# A two-helix minibinder against a DUF2511 domain-containing protein

A binder at this site must cover exposed nonpolar and aromatic side chains while accommodating the charged and polar groups around them. The target is a DUF2511 domain-containing protein from Photobacterium leiognathi, and the binder is 67 residues long, with two helices joined by a loop.

Target sequence: MKKISYVCMVLFAFSPNSFASERQVSFDEFGNEWPLTVNSGTIECRQGNSVVFITDGKEYAINGTAEDLGYKDIRPIWKDDTSTGIVEYAQVVANDEGISLEEAVSQLGGLPKVNINPLIQIGLALCE

Starting binder: SLSKLSLEEIEKKSKEEFVKLLKEKLEILEKNFKDFKENSPYYLDAKEAIKIFEKAISSAKERIRRA

Predicted complex (target, then binder):
């Protein structure tokens, strides 16, 4: 009866981390869905369910609670999304009006940002 | 001339197809918008993105009207 299966799990890769409130994230993990201009960093859940992205010693807010607590504005490192069709339309405007693509994008109000919600949800899951 | 009119019709249809694409993207953003808290950075970015798409749609419709 005690001759039980010897299913060996890779425990080292999933060592129990009973109080992990942080997780490493990177471009290598997310590929084209990576929303930031830096390649990696750490997501933490902090006081009051604030979600913070940490890179190079800087602490960026990625949810509203963290922003209210005064963490750094994420927008300087948040990628513009070039896959939404706005760039293609701005090129039509630029050609029609004889202006640069950059000027046409500016007339539209800029580009949408890449969806950051996957990082926010990772952080919120750490709050649990 | 007839050939000029034909080229303008082709350009107009292309712009109409682009307006349809932008409206589809806008609908996706508006759906996701309802799921966010008002004070999150993602909510504020979604509001900005909606404005960008609305301006692009309005601009494209005006160009179609002029054609």
């Amino acid at each position: 009866m005690k001759k039980i299966s010897y299913v060996c799990m890779v425990l080292f890769a999933f060592s129990p981390n009973s109080f992990a409130s942080e997780r490493q994230v990177s471009f290598d993990e997310f590929g084209n869905e990576w929303p930031l201009t830096v390649n990696s960093g750490t997501i933490e859940c902090r006081q009051g369910n604030s979600v913070v992205f940490i890179t190079d010693g800087k602490e960026y807010a990625i949810n509203g609670t963290a922003e209210d607590l005064g963490y750094k504005d994420i927008r300087p490192i948040w990628k513009d999304d070039t896959s939404t069709g706005i760039v293609e339309y701005a090129q039509v405007v630029a050609n029609d009006e004889g202006i640069s693509l950059e000027e046409a994008v500016s007339q539209l109000g800029g580009l949408p940002k890449v969806n950051i919600n996957p990082l926010i949800q990772i952080g919120l899951a750490l709050c649990e | 001339s007839l050939s000029k009119l034909s080229l303008e019709e082709i350009e107009k249809k292309s712009k109409e197809e682009f307006v349809k694409l932008l409206k589809e993207k806008l609908e996706i953003l508006e759906k996701n918008f309802k799921d966010f808290k008002e004070n999150s950075p993602y909510y504020l970015d979604a509001k900005e993105a909606i404005k960008i798409f609305e301006k692009a749609i309005s601009s494209a419709k005006e160009r179609i009207r002029r054609a």

All structures and binding outcomes here are computed, with none measured experimentally. Each variant is built from and compared with the incumbent, the best design so far. Mutated positions always belong to the binder.

## Helix 2 and the target's Y89 region

The first variant combines K to T at position 25 with I to L at position 52, and is predicted to bind worse. K25 only grazes the target, whereas I52 rests against target I86 and G109 through P112. Leucine's different branching may fit less well, but the variant cannot be placed reliably.

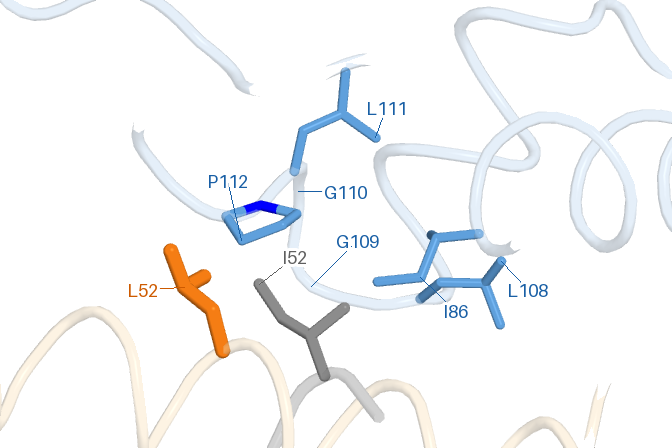
I to L at position 52 near target I86 and L108 through P112, with the old side chain gray, the new one orange and target residues blue. Only one of the repeated predictions is pictured each time, with dashes for its possible hydrogen bonds; some don't hold up in repeat predictions, and the text doesn't count them.

K to M at position 55 with S to M at position 59 also comes out behind in the prediction. K55 hydrogen-bonds to the target's Q107 backbone and S59 to target Y89. Methionine's side chain can donate neither bond, which may explain the uncertain docking.

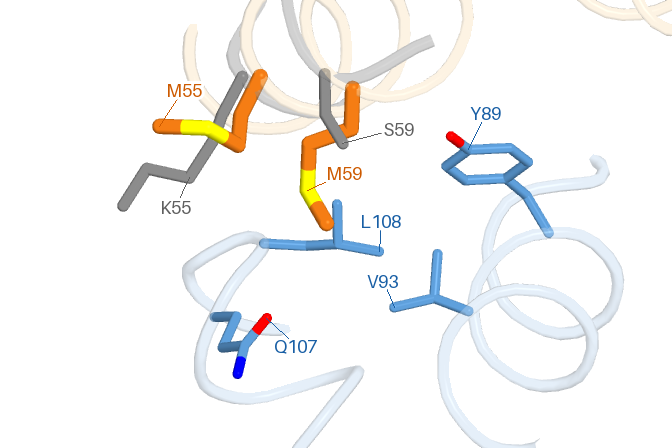
S to M at position 59 and K to M at position 55, with target Y89, V93, Q107 and L108.

## The loop and its neighbors

With Y to D at position 42 and F to K at position 53, the modelled interaction gets much stronger. Y42 hydrogen-bonds to target N115 and lies along I116 and N117, while D42 merely brushes N117. K53 keeps F53's contact with target P112 but loses T84 and I86.

The binder shifts: its F18, L21 and K25 gain contacts with target D96, V92 and E88 respectively, while its P41 leaves target I62, N63 and E67. This repositioning may outweigh the local losses. The variant becomes the incumbent, carrying both mutations forward.

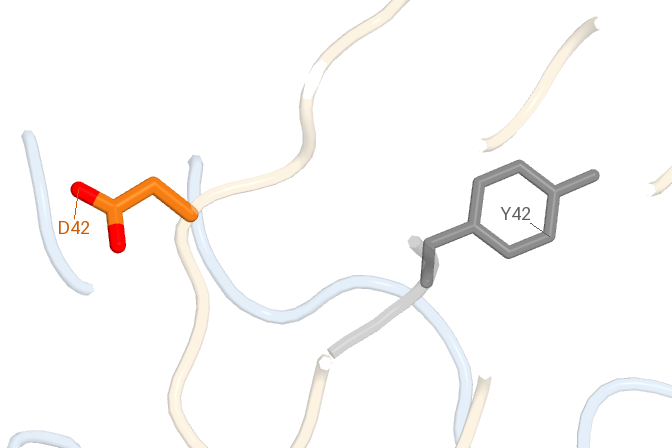
Y to D at position 42, with the old binder overlaid on the new pose and no target residue near enough to draw.

D to Y at position 42, paired with E to S at position 48, underperforms badly in silico. Both D42 and Y42 only skim target N117, and S48 loses E48's faint contact with target R75. Binder Y43 leaves target I116 and N117, suggesting a disturbed loop, despite new contacts from binder N32 and L44.

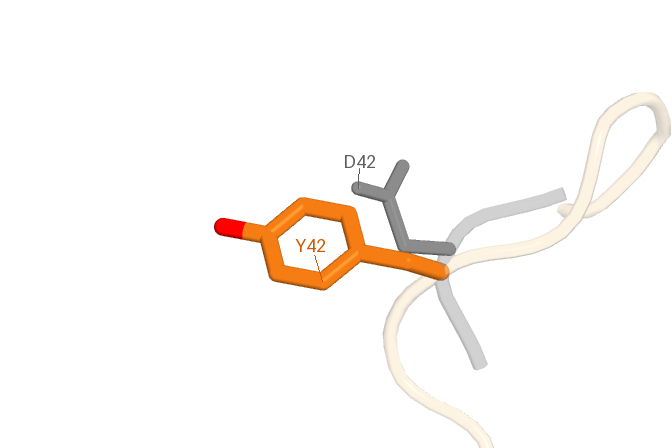
D to Y at position 42, with no target residue in drawing range.

## The helix faces and the R75 and W78 patch

A variant carrying K to S at position 25 and S to D at position 59 is predicted to bind far worse. K25 now spans target E88, Y89 and V92, a reach serine lacks. Aspartate at 59 would press a charge against target Y89, though no dependable pose supports either explanation.

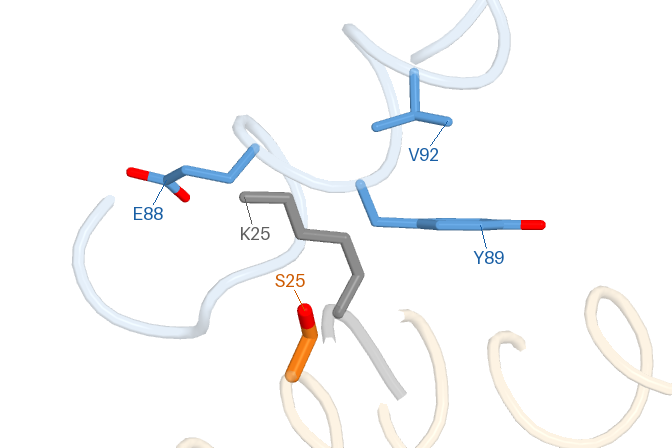
K to S at position 25, overlaid on the incumbent's pose, with target E88, Y89 and V92.

L to V at position 21 with D to E at position 45 falls far behind in the prediction, and its placement is unresolved. Valine may not reach target V92 as L21 does. D45 forms a salt bridge with target R75 beside W78; glutamate keeps the charge but may overshoot.

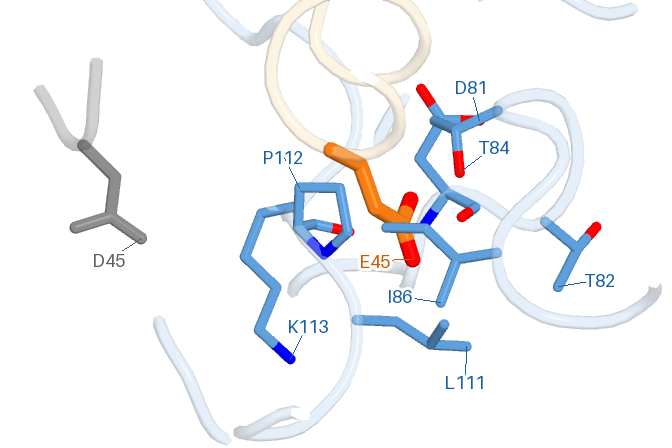
D to E at position 45, overlaid on the incumbent's pose, with target residues including T84, I86, P112 and K113.

The modelled interaction gets much weaker with L to Y at position 21 and E to R at position 48. Tyrosine adds bulk beside target V92, and arginine puts a like charge near target R75. Repulsion is plausible, but the complex is too uncertain to tell.

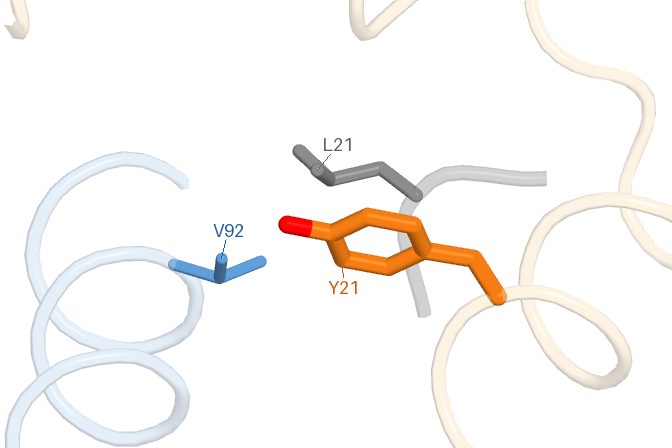
L to Y at position 21, overlaid on the incumbent's pose, beside target V92.

K to Y at position 37 and K to E at position 55 together underperform by a wide margin in silico, without settling into a clear pose. K37 has no consistent target contact. Glutamate cannot replace K55 as a donor to the target's Q107 backbone, making it the likelier cause.

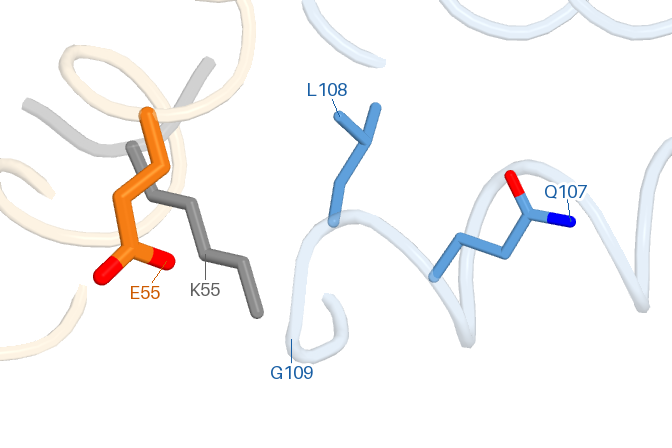
K to E at position 55, overlaid on the incumbent's pose, with target Q107, L108 and G109.

E to R at position 11 with L to Y at position 21 is predicted to bind worse. Neither residue at 11 steadily touches the target, and Y21 retains L21's contact with target V92. Binder Y43 trades target W78, I116 and N117 for K113 and V114, but the local contacts do not explain the decline.

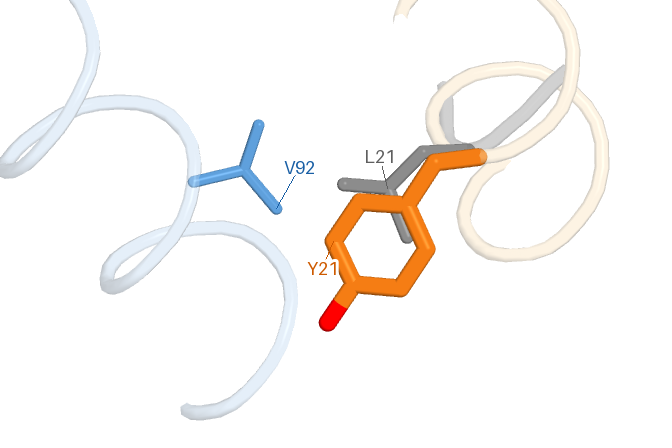
L to Y at position 21, next to target V92.

Combining D to Q at position 45 with A to L at position 60 comes out far behind in the prediction. Glutamine removes the charge that pairs with target R75, and leucine may crowd target Y89, which A60 approaches closely. No trustworthy pose emerges.

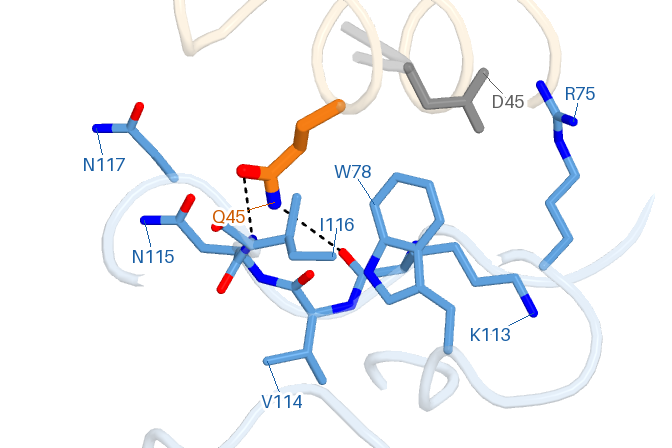
D to Q at position 45, with target R75, W78 and K113 through N117.

For P to V at position 41 plus K to F at position 55, predicted binding is much worse and the docking unclear. P41 hardly contacts target N115, but its rigidity may shape the loop. Phenylalanine might cover target L108, yet cannot make K55's hydrogen bond.

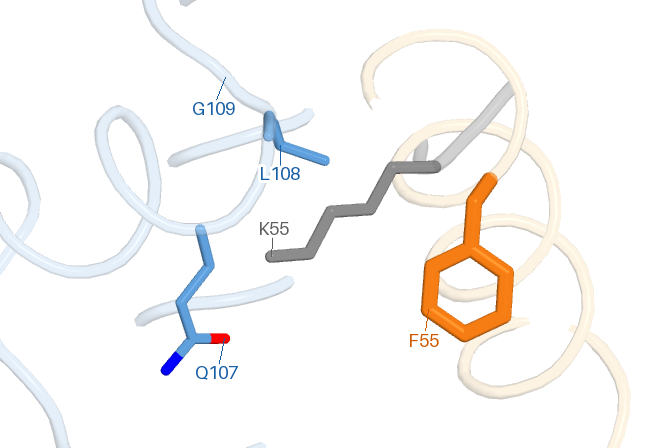
K to F at position 55, with target Q107, L108 and G109.

D to M at position 45 with E to M at position 48 greatly weakens the modelled interaction. Both acids near target R75 are gone, and the binder has no reliable placement. Nonpolar surface beside target W78 is probably a poor substitute for D45's salt bridge.

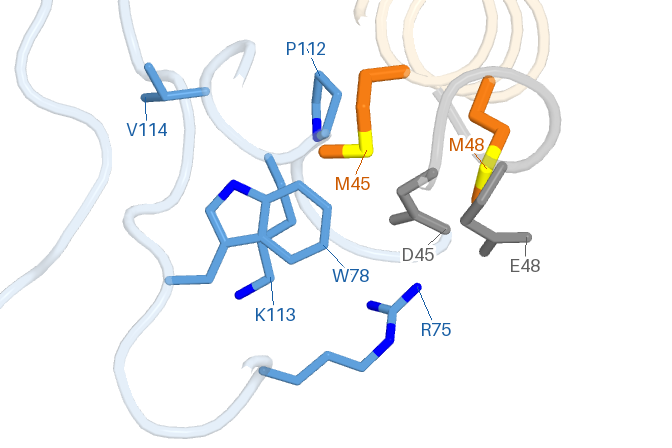
D to M at position 45 and E to M at position 48, overlaid on the incumbent's pose, with target R75, W78 and P112 through V114.

## Nonpolar contacts along the helices and loop

The variant with L to A at position 29 and L to F at position 44 is predicted to bind far worse. L29 covers target G85, I86 and Y89, while L44 meets target E67 and W78. Alanine may leave a gap and phenylalanine may crowd its neighbors, though the pose is undetermined.

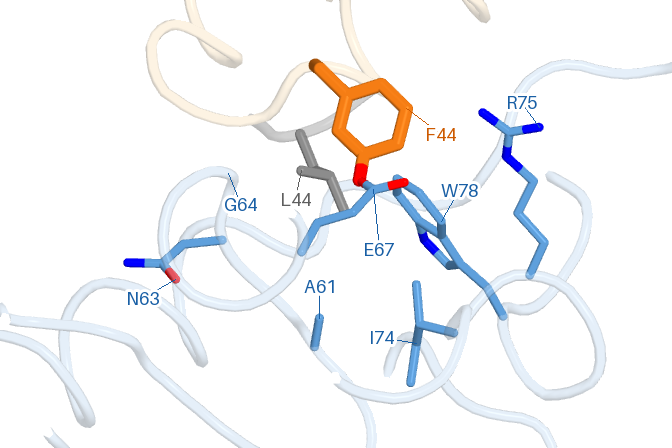
L to F at position 44, with target residues including N63, E67, R75 and W78.

L to V at position 29, together with E to Q at position 48, underperforms heavily in silico and yields no convincing complex. Valine shortens the reach toward target I86 and Y89 and suits helices less well. Glutamine removes a charge near target R75, so either mutation could contribute.

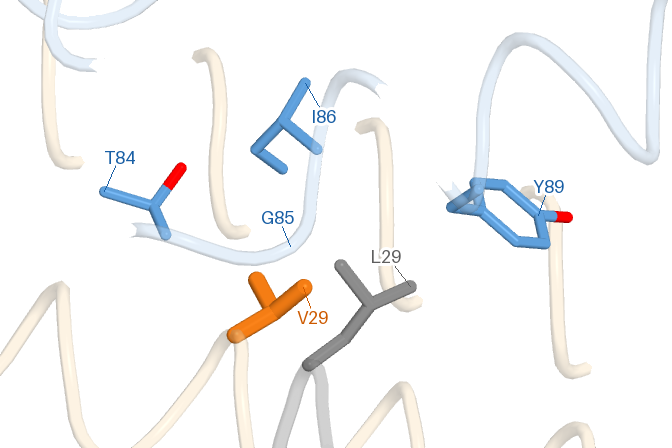
L to V at position 29, with target T84, G85, I86 and Y89.

L to M at position 22 with D to E at position 42 ends up far behind in the prediction, with no settled pose. L22 lightly touches target Y89 and V92, as D42 does target N117. Such marginal contacts do not explain the loss.

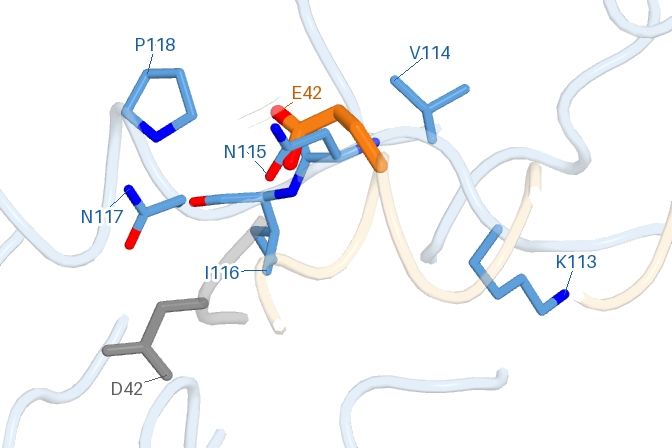
D to E at position 42, overlaid on the incumbent's pose, with target K113 through P118.

With F to L at position 18 and K to Q at position 25, the modelled interaction gets far weaker. L18 only grazes target V92 and D96, which F18 covers, and Q25 keeps target E88 and Y89 but loses V92. Thinner coverage of V92 is a plausible cause.

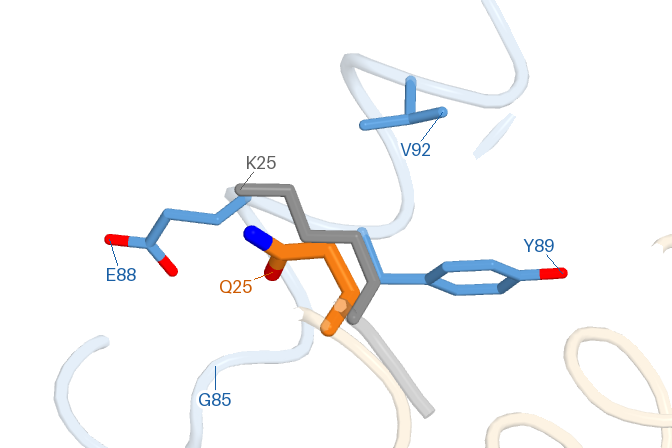
K to Q at position 25, with target G85, E88, Y89 and V92.

K to L at position 53 plus A to M at position 60 is predicted to bind much worse, and its position on the target is doubtful. Leucine seems a reasonable replacement for K53 against target P112. Suspicion falls more on methionine, which may be too large beside target Y89.

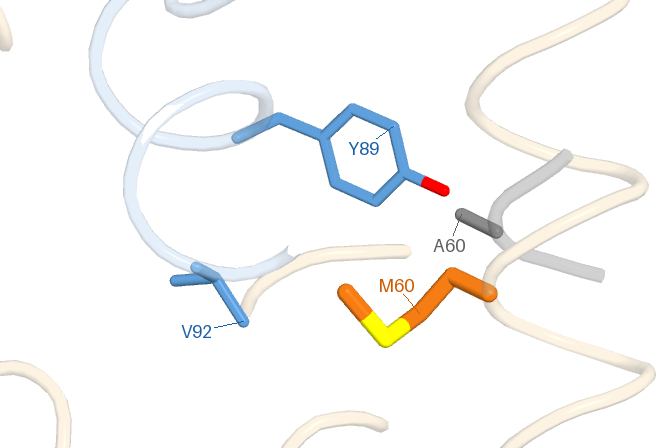
A to M at position 60, with target Y89 and V92.

E to R at position 11 with K to F at position 53 outperforms the incumbent in silico and replaces it. R11, like E11, has no persistent target contact. F53 extends K53's contact with target P112 to T84 and I86, and binder N32 gains a hydrogen bond to the target's T84 backbone. The ring probably suits this nonpolar patch, although its effect is not isolated.

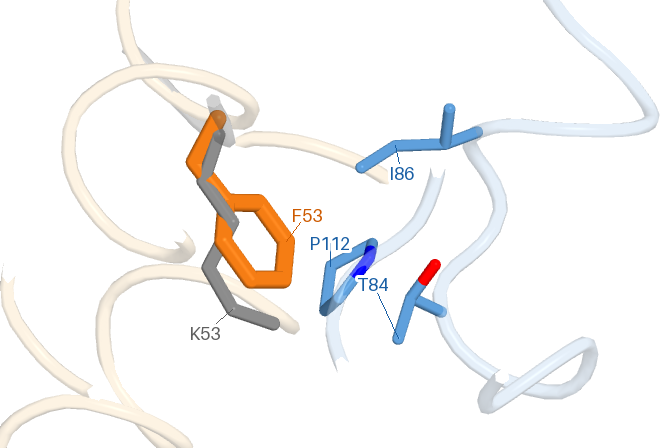
K to F at position 53, with target T84, I86 and P112.

## The interface as a whole

This last variant is the best overall, with a confidently modelled interface and much better predicted binding than the start. Its net mutations are E to R at position 11 and Y to D at position 42.

Final binder: SLSKLSLEEIRKKSKEEFVKLLKEKLEILEKNFKDFKENSPDYLDAKEAIKIFEKAISSAKERIRRA

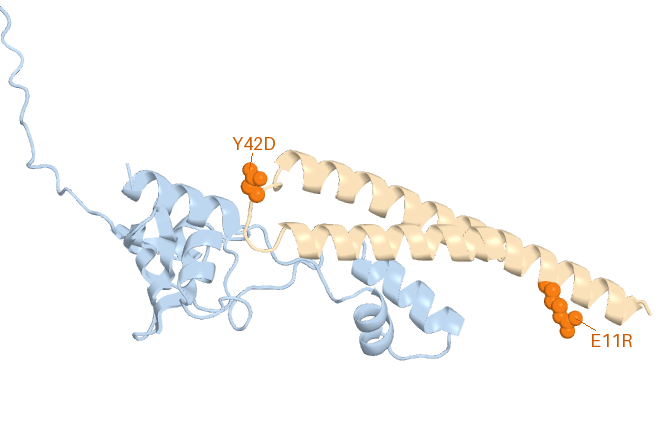
The final complex, with the target pale blue, the binder pale orange and side chains differing from the start as orange spheres.

Because mutations come in pairs, preferences at single positions remain inferences. The predictions favor substantial side chains on helix 1: binder F18, L21, K25 and L29 cover the target from G85 to D96. On helix 2, they favor I52 and F53 against target P112, small S59 and A60 beside target Y89, and a donor such as K55 for the target's Q107 backbone. Binder R63, never mutated, forms salt bridges with target D96 and E97.

In the loop, they favor aspartate at 42, binder Y43 and L44 against target W78, and a short acid at 45 facing target R75. They argue against shrinking the helix 1 contacts, adding bulk or charge at 59, enlarging 60, or removing the acids near target R75.